The starting design is a 66-residue minibinder that lays its strands against the UPF0285 protein MmiEs2_12720 from Methanosarcinaceae. All structures and binding effects described here are computed, and none has been measured.

Starting design: MDFTAEAKVYRFKDQFGNNITKLSISAQNGDIKLKFKAFRIGDGKWFIRKPTEDMIEILKEVVKSL

Target: MIFLGVDHGTSAIRFAVMSDDLVRLFEIPRAKAGAMTLDELQRFIENNLGMSLSEIDLACLTYSMGDGISEICDLRFVQNRGVLETSGVGEKTNAGTKVFDLFAKDLCPAILLPGLHQNVPVTDARMQHFSHQASPEKIGIAFHAYSLGHRRFILSDIGSNTVTMAVLNNQILGAVDAAIFAPGTRHGPLDVNAIRAVDSGTQTANYAFSSAGVGDDKKALAFFVAMEISALDVLMKDYSASDYDILVAGSGGEEIEVRREISRLLQKPVESLGNRAAAIGCAEIARAVIFGEKSIFGIPVNFDLTAWEIRQGYGLEI

Predicted structure:
């Protein structure tokens, strides 16, 4: 059986094709995807797959903040591409919309992941004071770590954004989203000067968010990641799970200097999952759902493979 | 139309507890190659997406050997 994970990343849309535990990876830059027609995009994806989209047994997608849905659901029935807002902070334009709209043509069975937000109450209740804890792809990264055998871990996805999650067995205890504390290379929280600039009308909140990163300052990047991991250590200790793995993902997590500095500051080993863990994790979720999993980290699954096959297939009595 | 066919058989339960049988079929007749999937719920009908006469004939032969 063939499973597809689709991660709508900030610079590229990433694909993981899983067949008999073998994983193939490819991506398309967002600018390139945005310049294609839907027919050109379909041909590009199928050429990289080496097969028709109709050969995919289940695809699992992420899109934007995923804050308009409260469960893992059939892409076909999703309103507003699974988001509450189409403008402002978290706004996606053109390229991600085209990939979503291609799969919305029902060319293969497809599910969409929600984000961790207030209408997905699977985390510790204290963490639910944040409106948004993580975007959908972070659930994919966490599930990839779980699929590798990790059961007690704190995971930081380090890139343009920094997002940190605490996981215990089948539960995400909580996450700290990119806007809350630790900056990435590009995005981060608004400080007092940024808030004043927004209030005065000299810049938008989205511009302030996407300008709050630490850039090429690797020491600062690693420092804030270590602080954010230390903040989530509180949750792990409160759950009596103080013996946990420290995992990193994303392009920042691949950098040996960043990992070494995090490990030095925390006095613990740090393991990298690579920068494709979200797409691989989405393919692994698709496999789990196909084989009858009713929830992923407590997030309900609402997908009917039988209804899809009856709608798309021709029935034969043999 | 003398196809030789191989099938990978997947038997599992869906999230509603239905018994599912899925076939991944590869068939060949000389230089002609066909790949398709068939899906069955319990002891019910077989479902094929966009079936051809060759696909139906191949499925009938594959099902006899299950």
């Amino acid at each position: 059986m063939i499973f597809l994970g689709v991660d709508h990343g900030t610079s590229a849309i990433r694909f993981a094709v899983m067949s008999d535990d073998l994983v193939r990876l490819f991506e398309i830059p967002r600018a390139k995807a945005g310049a294609m027609t839907l027919d050109e995009l379909q041909r590009f994806i199928e050429n990289n797959l080496g097969m028709s989209l109709s050969e995919i047994d289940l695809a699992c997608l992420t899109y934007s903040m995923g804050d308009g849905i409260s469960e893992i659901c059939d892409l076909r029935f999703v309103q507003n591409r699974g988001v509450l807002e189409t403008s402002g902070v978290g706004e996606k334009t053109n390229a991600g919309t085209k990939v979503f709209d291609l799969f919305a043509k029902d060319l293969c069975p497809a599910i969409l992941l929600p984000g961790l937000h207030q209408n997905v109450p699977v985390t510790d209740a204290r963490m639910q004071h944040f409106s948004h804890q993580a975007s959908p792809e972070k659930i994919g990264i966490a599930f990839h770590a779980y699929s590798l055998g990790h059961r007690r871990f704190i995971l930081s996805d380090i890139g343009s954004n920094t997002v940190t999650m605490a996981v215990l067995n089948n539960q995400i205890l909580g996450a700290v989203d990119a806007a809350i504390f630790a900056p990435g290379t590009r995005h981060g929280p608004l400080d007092v000067n940024a808030i004043r600039a927004v209030d005065s009308g000299t810049q938008t909140a989205n511009y302030a968010f996407s300008s709050a990163g630490v850039g090429d300052d690797k020491k600062a990047l690693a420092f804030f990641v270590a602080m954010e991991i230390s903040a989530l250590d509180v949750l792990m200790k409160d759950y009596s799970a103080s013996d946990y793995d420290i995992l990193v993902a994303g392009s920042g997590g691949e950098e040996i200097e960043v990992r070494r500095e995090i490990s030095r500051l925390l006095q613990k080993p740090v393991e990298s999952l690579g920068n494709r863990a979200a797409a691989i994790g989405c393919a692994e979720i698709a496999r789990a759902v196909i084989f009858g999993e009713k929830s992923i980290f407590g997030i309900p699954v609402n997908f009917d493979l039988t209804a899809w096959e009856i709608r798309q297939g021709y029935g034969l009595e043999i | 139309m003398d196809f030789t066919a191989e099938a990978k058989v997947y038997r599992f339960k869906d999230q509603f507890g239905n018994n599912i049988t899925k076939l991944s079929i590869s068939a060949q007749n000389g230089d002609i190659k066909l790949k398709f999937k068939a899906f069955r719920i319990g002891d019910g009908k077989w479902f094929i997406r966009k079936p051809t006469e060759d696909m139906i004939e191949i499925l009938k032969e594959v099902v006899k050997s299950l």

The binder's fourth strand pairs with the target's C-terminal strand through backbone hydrogen bonds, while its helix rests on target Leu316 and Ile318. Its first strand covers a hydrophobic patch around target Met1 and Phe291. Binder Lys8, Lys22 and Lys37 form salt bridges with acidic target residues. Each design below is made from the best one so far, called the template.

## Design 1: positions 16 and 45

Q: In the binder's loops, Phe16 lies against target Asp304, and Lys45 against target Gly315, Leu316 and Glu317. What do Phe16Trp and Lys45Tyr do?

A: The pair is predicted to weaken binding, so the template stays. The variant cannot be placed reliably on the target, leaving no contacts to explain the loss.

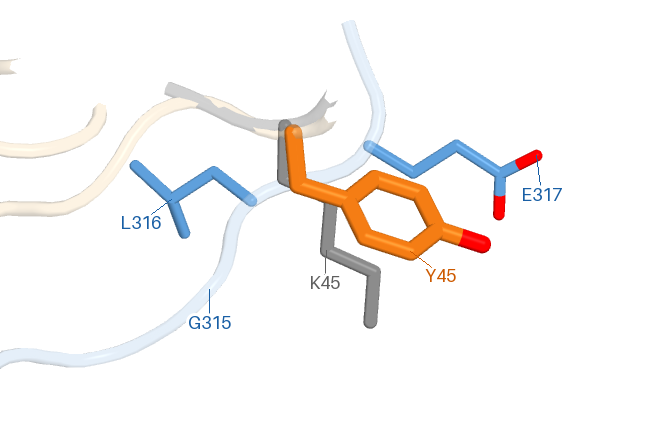
Lys45Tyr beside target Gly315, Leu316 and Glu317, with the old side chain gray, the new one orange and target residues blue. The close-ups each come from a single predicted structure, whose polar contacts are dashed; the text counts only contacts that most of the models share.

## Design 2: positions 45 and 46

Q: Binder Lys45 lies along target Gly315 to Glu317. Next to it, fourth-strand Trp46 touches target Ile318 and shares a backbone hydrogen bond with Leu316. How do Lys45Leu and Trp46Tyr fare?

A: They are predicted to weaken binding greatly and are dropped. Again the placement is uncertain. The edits may disturb packing around the paired strands, but neither can be singled out.

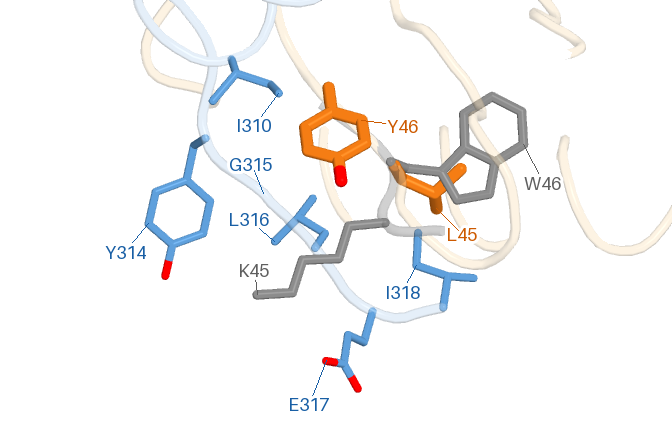
Lys45Leu and Trp46Tyr, laid onto the template's pose, near target Ile310 and Tyr314 to Ile318.

## Design 3: positions 12 and 35

Q: First-strand Phe12 covers target Met1, Ile290, Phe291 and Leu305, while the binder's third-strand Lys35 only grazes target Glu55. What follows from Phe12Trp and Lys35Arg?

A: These edits are predicted to strengthen binding, and both enter the template. Trp12 stays against target Met1 and Phe291 and hydrogen-bonds to the backbone of Ile290, while Arg35 forms a salt bridge with target Glu55. A like-charge approach between binder Asp14 and target Asp304 also disappears. Tryptophan offers a ring NH that phenylalanine lacks, and arginine reaches farther than lysine, so either or both could account for the gain.

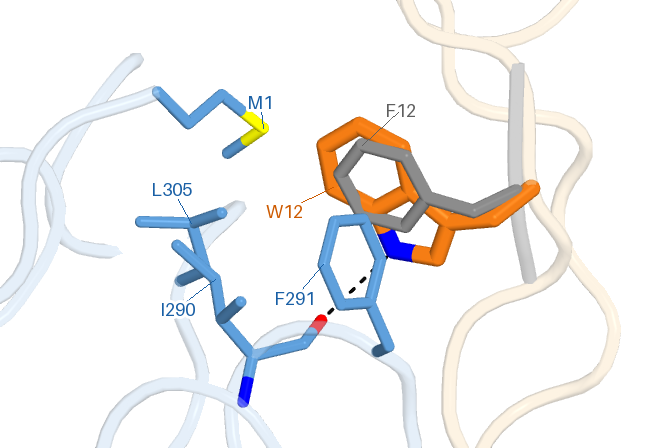
Phe12Trp among target Met1, Ile290, Phe291 and Leu305.

## Design 4: positions 31 and 47

Q: Binder Asp31 sits in a loop with no lasting target contact. Fourth-strand Phe47 rests on target Ile310, Gly313 and Gly315. What is the effect of Asp31Glu with Phe47Tyr?

A: Predicted binding is about the same, and neither edit is kept. Glu31 also finds no steady partner, and Tyr47 touches the same residues as before. Both edits probably preserve the chemistry that matters.

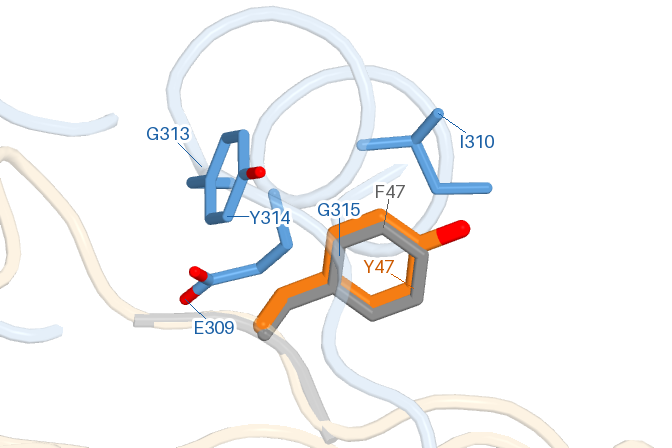
Phe47Tyr near target Ile310, Gly313 and Gly315.

## Design 5: position 47

Q: What does Phe47Tyr do alone, where the binder's ring meets target Ile310, Gly313 and Gly315?

A: It leaves predicted binding essentially unchanged, so the template retains Phe47. The contacts persist. Glycines expose the target's backbone to a flat ring, and the added hydroxyl appears to contribute little.

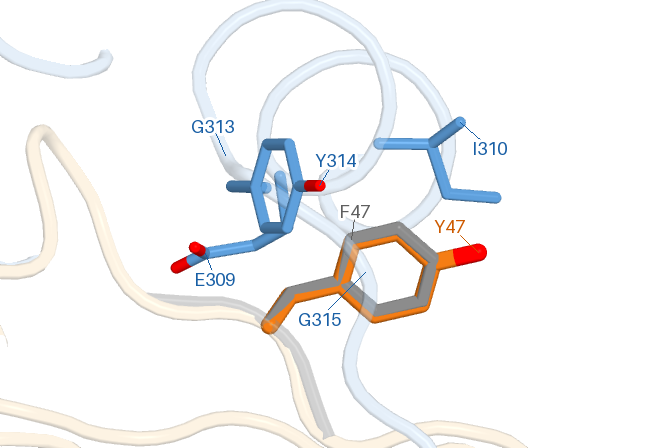
Phe47Tyr with target Glu309, Ile310 and Gly313 to Gly315.

## Design 6: positions 22 and 46

Q: Second-strand Lys22 forms salt bridges with target Asp57 and Glu309, and binder Trp46 meets target Leu316 and Ile318. What happens with Lys22Asn and Trp46Met?

A: Binding is predicted to weaken sharply, and the template stands. Asn22 makes only a hydrogen bond to target Asp57. Met46 keeps the backbone bond and the packing, though binder Lys60 leaves target Ile318 and binder Arg49 changes partners. Losing a positive charge between acidic residues is a plausible cost, as is losing the broad indole ring.

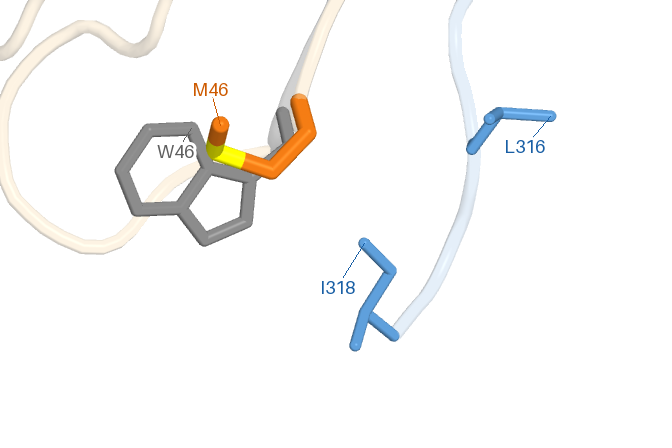
Trp46Met beside target Leu316 and Ile318.

## Design 7: position 10

Q: First-strand Tyr10 leans on target Met1 and hydrogen-bonds to its backbone. How does Tyr10Leu compare?

A: This single edit is predicted to weaken binding greatly and is discarded. Leu10 still touches target Met1, but the hydrogen bond is gone. Hydrophobic contact alone seems insufficient at a site where tyrosine supplies both a ring and a hydroxyl.

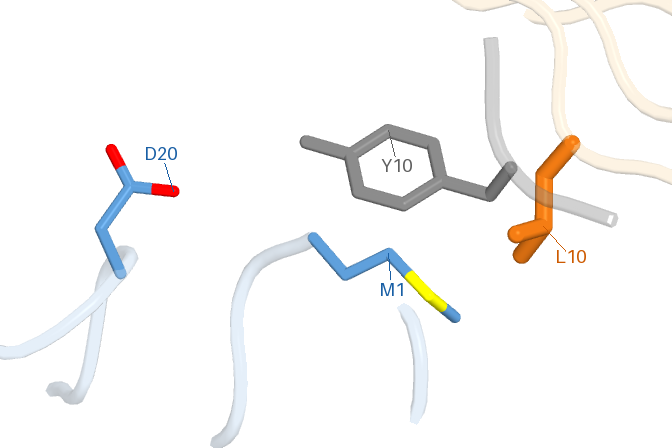
Tyr10Leu near target Met1 and Asp20.

## Design 8: position 47

Q: Binder Phe47 covers target Ile310, Gly313 and Gly315. What comes of enlarging its ring with Phe47Trp?

A: Binding is predicted to hold about steady, and Phe47 remains. Trp47 keeps those contacts and also reaches target Tyr314. This surface apparently accepts several aromatic rings without rewarding extra size.

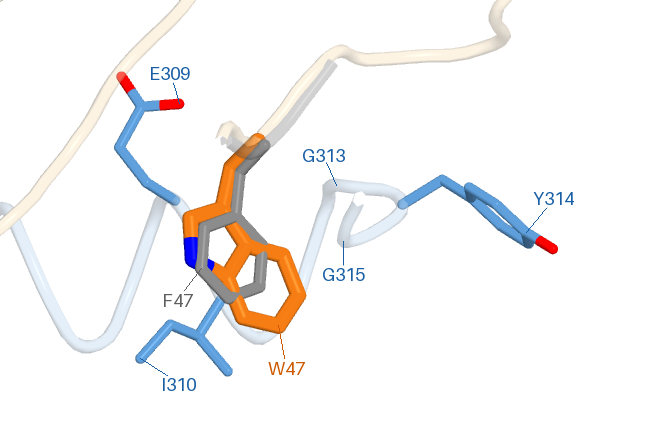
Phe47Trp against target Ile310 and Gly313 to Gly315.

## Design 9: positions 48 and 51

Q: Fourth-strand Ile48 pairs its backbone with target Tyr314 and touches Leu316. Pro51, in the binder's next loop, also touches target Tyr314. What do Ile48Leu and Pro51Phe do?

A: Together they are predicted to weaken binding, so both are set aside. The new residues keep the same partners, and the contacts do not explain the result. Isoleucine's preference for strands or proline's rigidity may help hold this segment in shape.

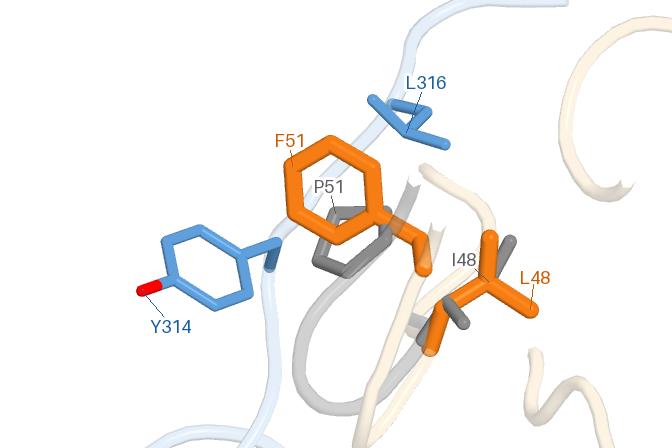
Ile48Leu and Pro51Phe beside target Tyr314 and Leu316.

## Design 10: position 41

Q: Third-strand Ile41 sits against target Thr306. What does shortening it with Ile41Val do?

A: The edit is predicted to strengthen binding and joins the template. Val41 still meets target Thr306, and binder Phe47 now reaches target Tyr314. The smaller side chain may let the neighboring strand settle, although Design 8 suggests that touching Tyr314 is not enough by itself.

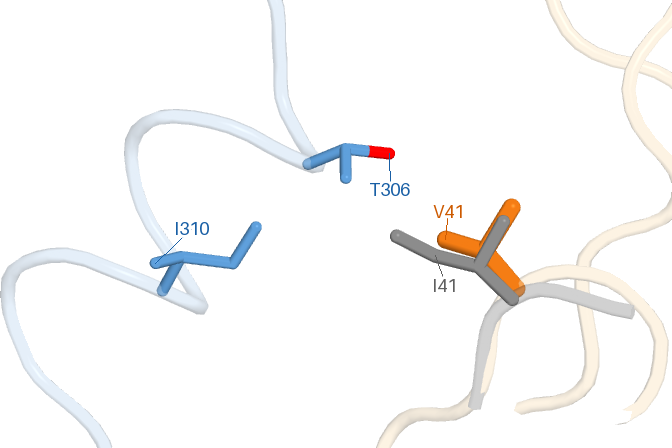
Ile41Val near target Thr306 and Ile310.

## Design 11: positions 16 and 47

Q: Binder Phe16 lies against target Asp304, and binder Phe47 spans target Ile310 and Gly313 to Gly315. How do Phe16Lys and Phe47Tyr fare?

A: Binding is predicted to strengthen, and both edits are carried forward. Lys16 forms a salt bridge with target Asp304, while Tyr47 keeps the ring's contacts. Binder Gln15 gives up a hydrogen bond to the backbone of target Phe303 and gains bonds to those of Val289 and Glu293. Since Phe47Tyr alone is neutral on an earlier template, the likelier source is Lys16, whose charge complements the aspartate.

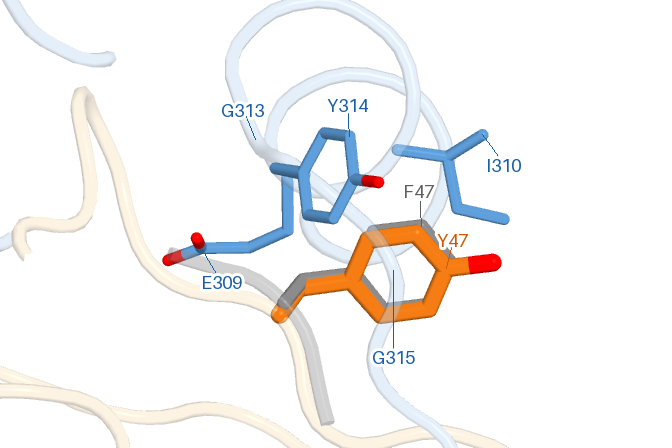
Phe47Tyr over target Ile310, Gly313, Tyr314 and Gly315.

## Design 12: positions 35 and 47

Q: Binder Arg35 pairs with target Glu55, and binder Tyr47 covers target Ile310 and Gly313 to Gly315. What results from Arg35His and Tyr47Ile?

A: The combination is predicted to weaken binding and is not kept. His35, shorter and mostly uncharged, has no steady partner. Ile47 touches target Glu309, Ile310 and Gly313 but misses Tyr314 and Gly315. The lost salt bridge, the lost flat ring or both may be responsible.

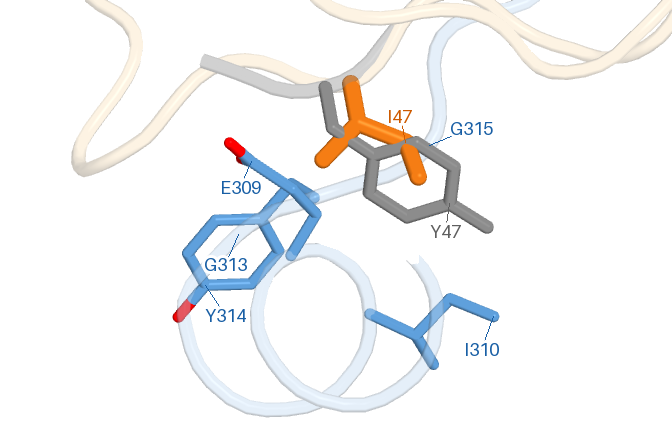
Tyr47Ile near target Glu309, Ile310 and Gly313 to Gly315.

## Design 13: positions 37 and 47

Q: Third-strand Lys37 makes a salt bridge with target Asp57 and a hydrogen bond to the backbone of Glu55. Binder Tyr47 lies on target Ile310 and Gly313 to Gly315. What about Lys37Tyr with Tyr47Arg?

A: These edits are predicted to weaken binding severely, leaving the template as it is. Tyr37 merely brushes target Ser54, whereas Arg47 retains the packing and adds a hydrogen bond to the backbone of target Gly313. Binder Lys8 and Lys22 also lose their salt bridges to target Asp20 and Glu309, respectively. The contacts point toward disrupted charge pairing, though neither edit is tested alone.

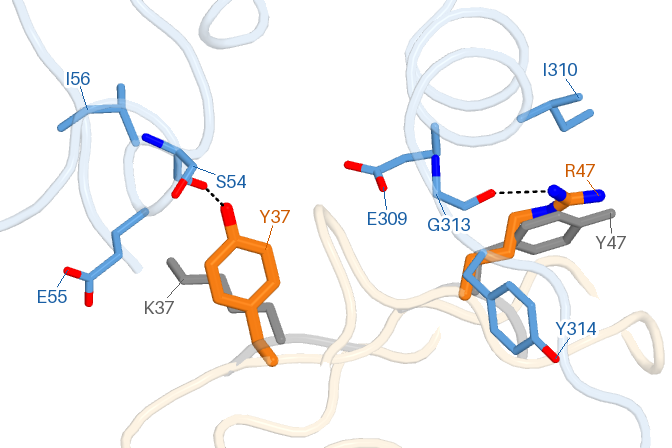
Lys37Tyr and Tyr47Arg with target Ser54, Glu55, Ile310, Gly313 and Tyr314.

## Design 14: positions 10 and 46

Q: Binder Tyr10 touches and hydrogen-bonds to target Met1, and binder Trp46 meets target Leu316 and Ile318. What do Tyr10Phe and Trp46Leu do?

A: Predicted binding weakens, and both edits are dropped. Phe10 stays against target Met1 without the hydrogen bond. Leu46 keeps its partners but offers less surface. Either change could matter. The loss is milder than with Tyr10Leu, hinting that the ring at position 10 has value of its own, although the templates differ.

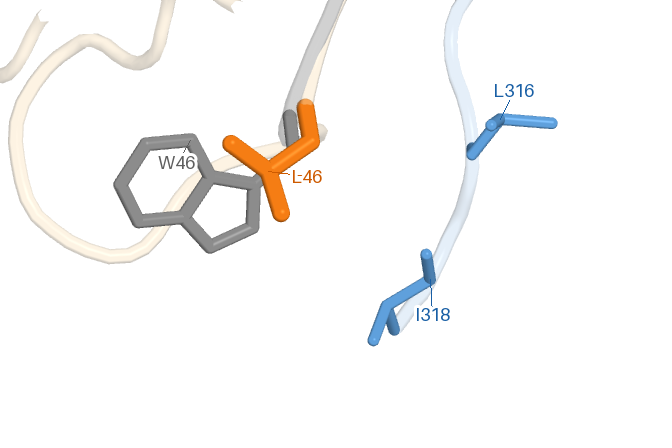
Trp46Leu beside target Leu316 and Ile318.

## Design 15: positions 12 and 15

Q: Binder Trp12 covers target Met1, Ile290 and Phe291. In the following loop, Gln15 hydrogen-bonds to the backbone of target Val289 and Glu293 and touches Gly292 and Lys294. How do Trp12Asp and Gln15Val compare?

A: They are predicted to weaken binding greatly and are rejected. No dependable model of the complex emerges. Aspartate would presumably put a charge on a hydrophobic patch, and valine's side chain cannot make glutamine's hydrogen bonds.

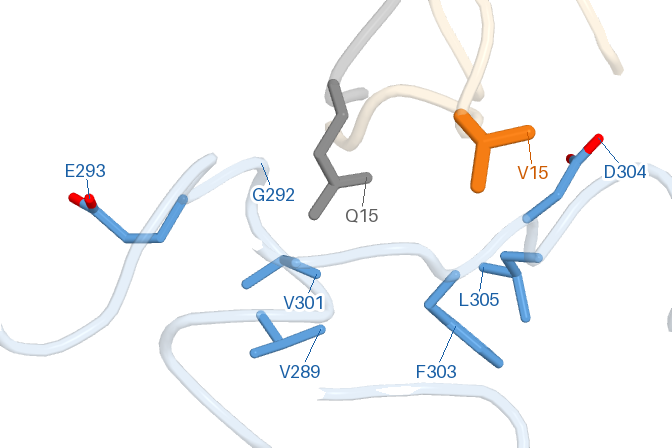
Gln15Val, laid onto the template's pose, near target Val289, Gly292, Glu293 and Phe303.

## Design 16: positions 12 and 35

Q: Binder Trp12 hydrogen-bonds to the backbone of target Ile290, and binder Arg35 pairs with target Glu55. What happens when Trp12Phe and Arg35Lys restore the starting residues?

A: The reversal is predicted to weaken binding, so Trp12 and Arg35 stay. Phe12 covers the hydrophobic patch without the hydrogen bond, Lys35 scarcely reaches target Glu55, and binder Asp14 again approaches target Asp304. This mirrors Design 3 and suggests that these polar interactions matter, without separating the edits.

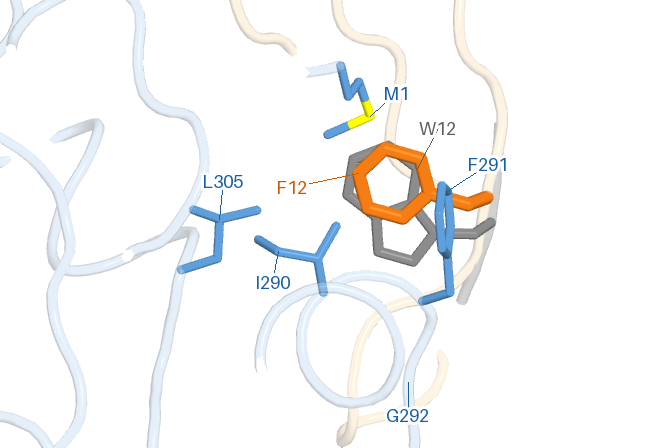
Trp12Phe among target Met1, Ile290, Phe291 and Leu305.

## What the predictions favor

Design 11 is the best overall. It carries Phe12Trp, Phe16Lys, Lys35Arg, Ile41Val and Phe47Tyr, has a confidently modelled interface, and is predicted to bind far more strongly than the start.

Final design: MDFTAEAKVYRWKDQKGNNITKLSISAQNGDIKLRFKAFRVGDGKWYIRKPTEDMIEILKEVVKSL

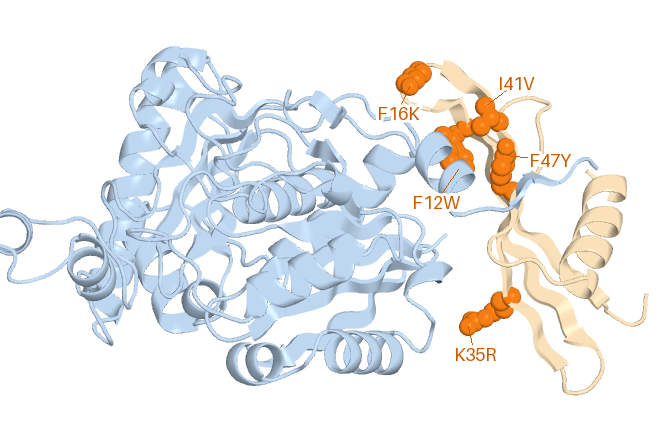
The whole final complex, with the target pale blue, the binder pale orange and side chains that differ from the start as orange spheres.

Around target Met1 and Ile290, the predictions favor aromatic residues that also hydrogen-bond to backbone, namely binder Tyr10 and Trp12, with polar Gln15 nearby. They favor long, positive side chains at binder positions 16, 22, 35 and 37, facing target Asp304, Glu309, Glu55 and Asp57. Along the target's C-terminal strand, they favor binder Trp46, an aromatic ring at 47, and Lys45, Ile48 and Pro51 left in place, with compact Val41 on the adjacent strand.

They disfavor leucine at binder position 10, as well as designs that remove those salt bridges, put an acid on the hydrophobic patch or shrink Trp46. Outside positions 10, 41 and 47, these preferences rest on paired edits and are less certain for any single residue.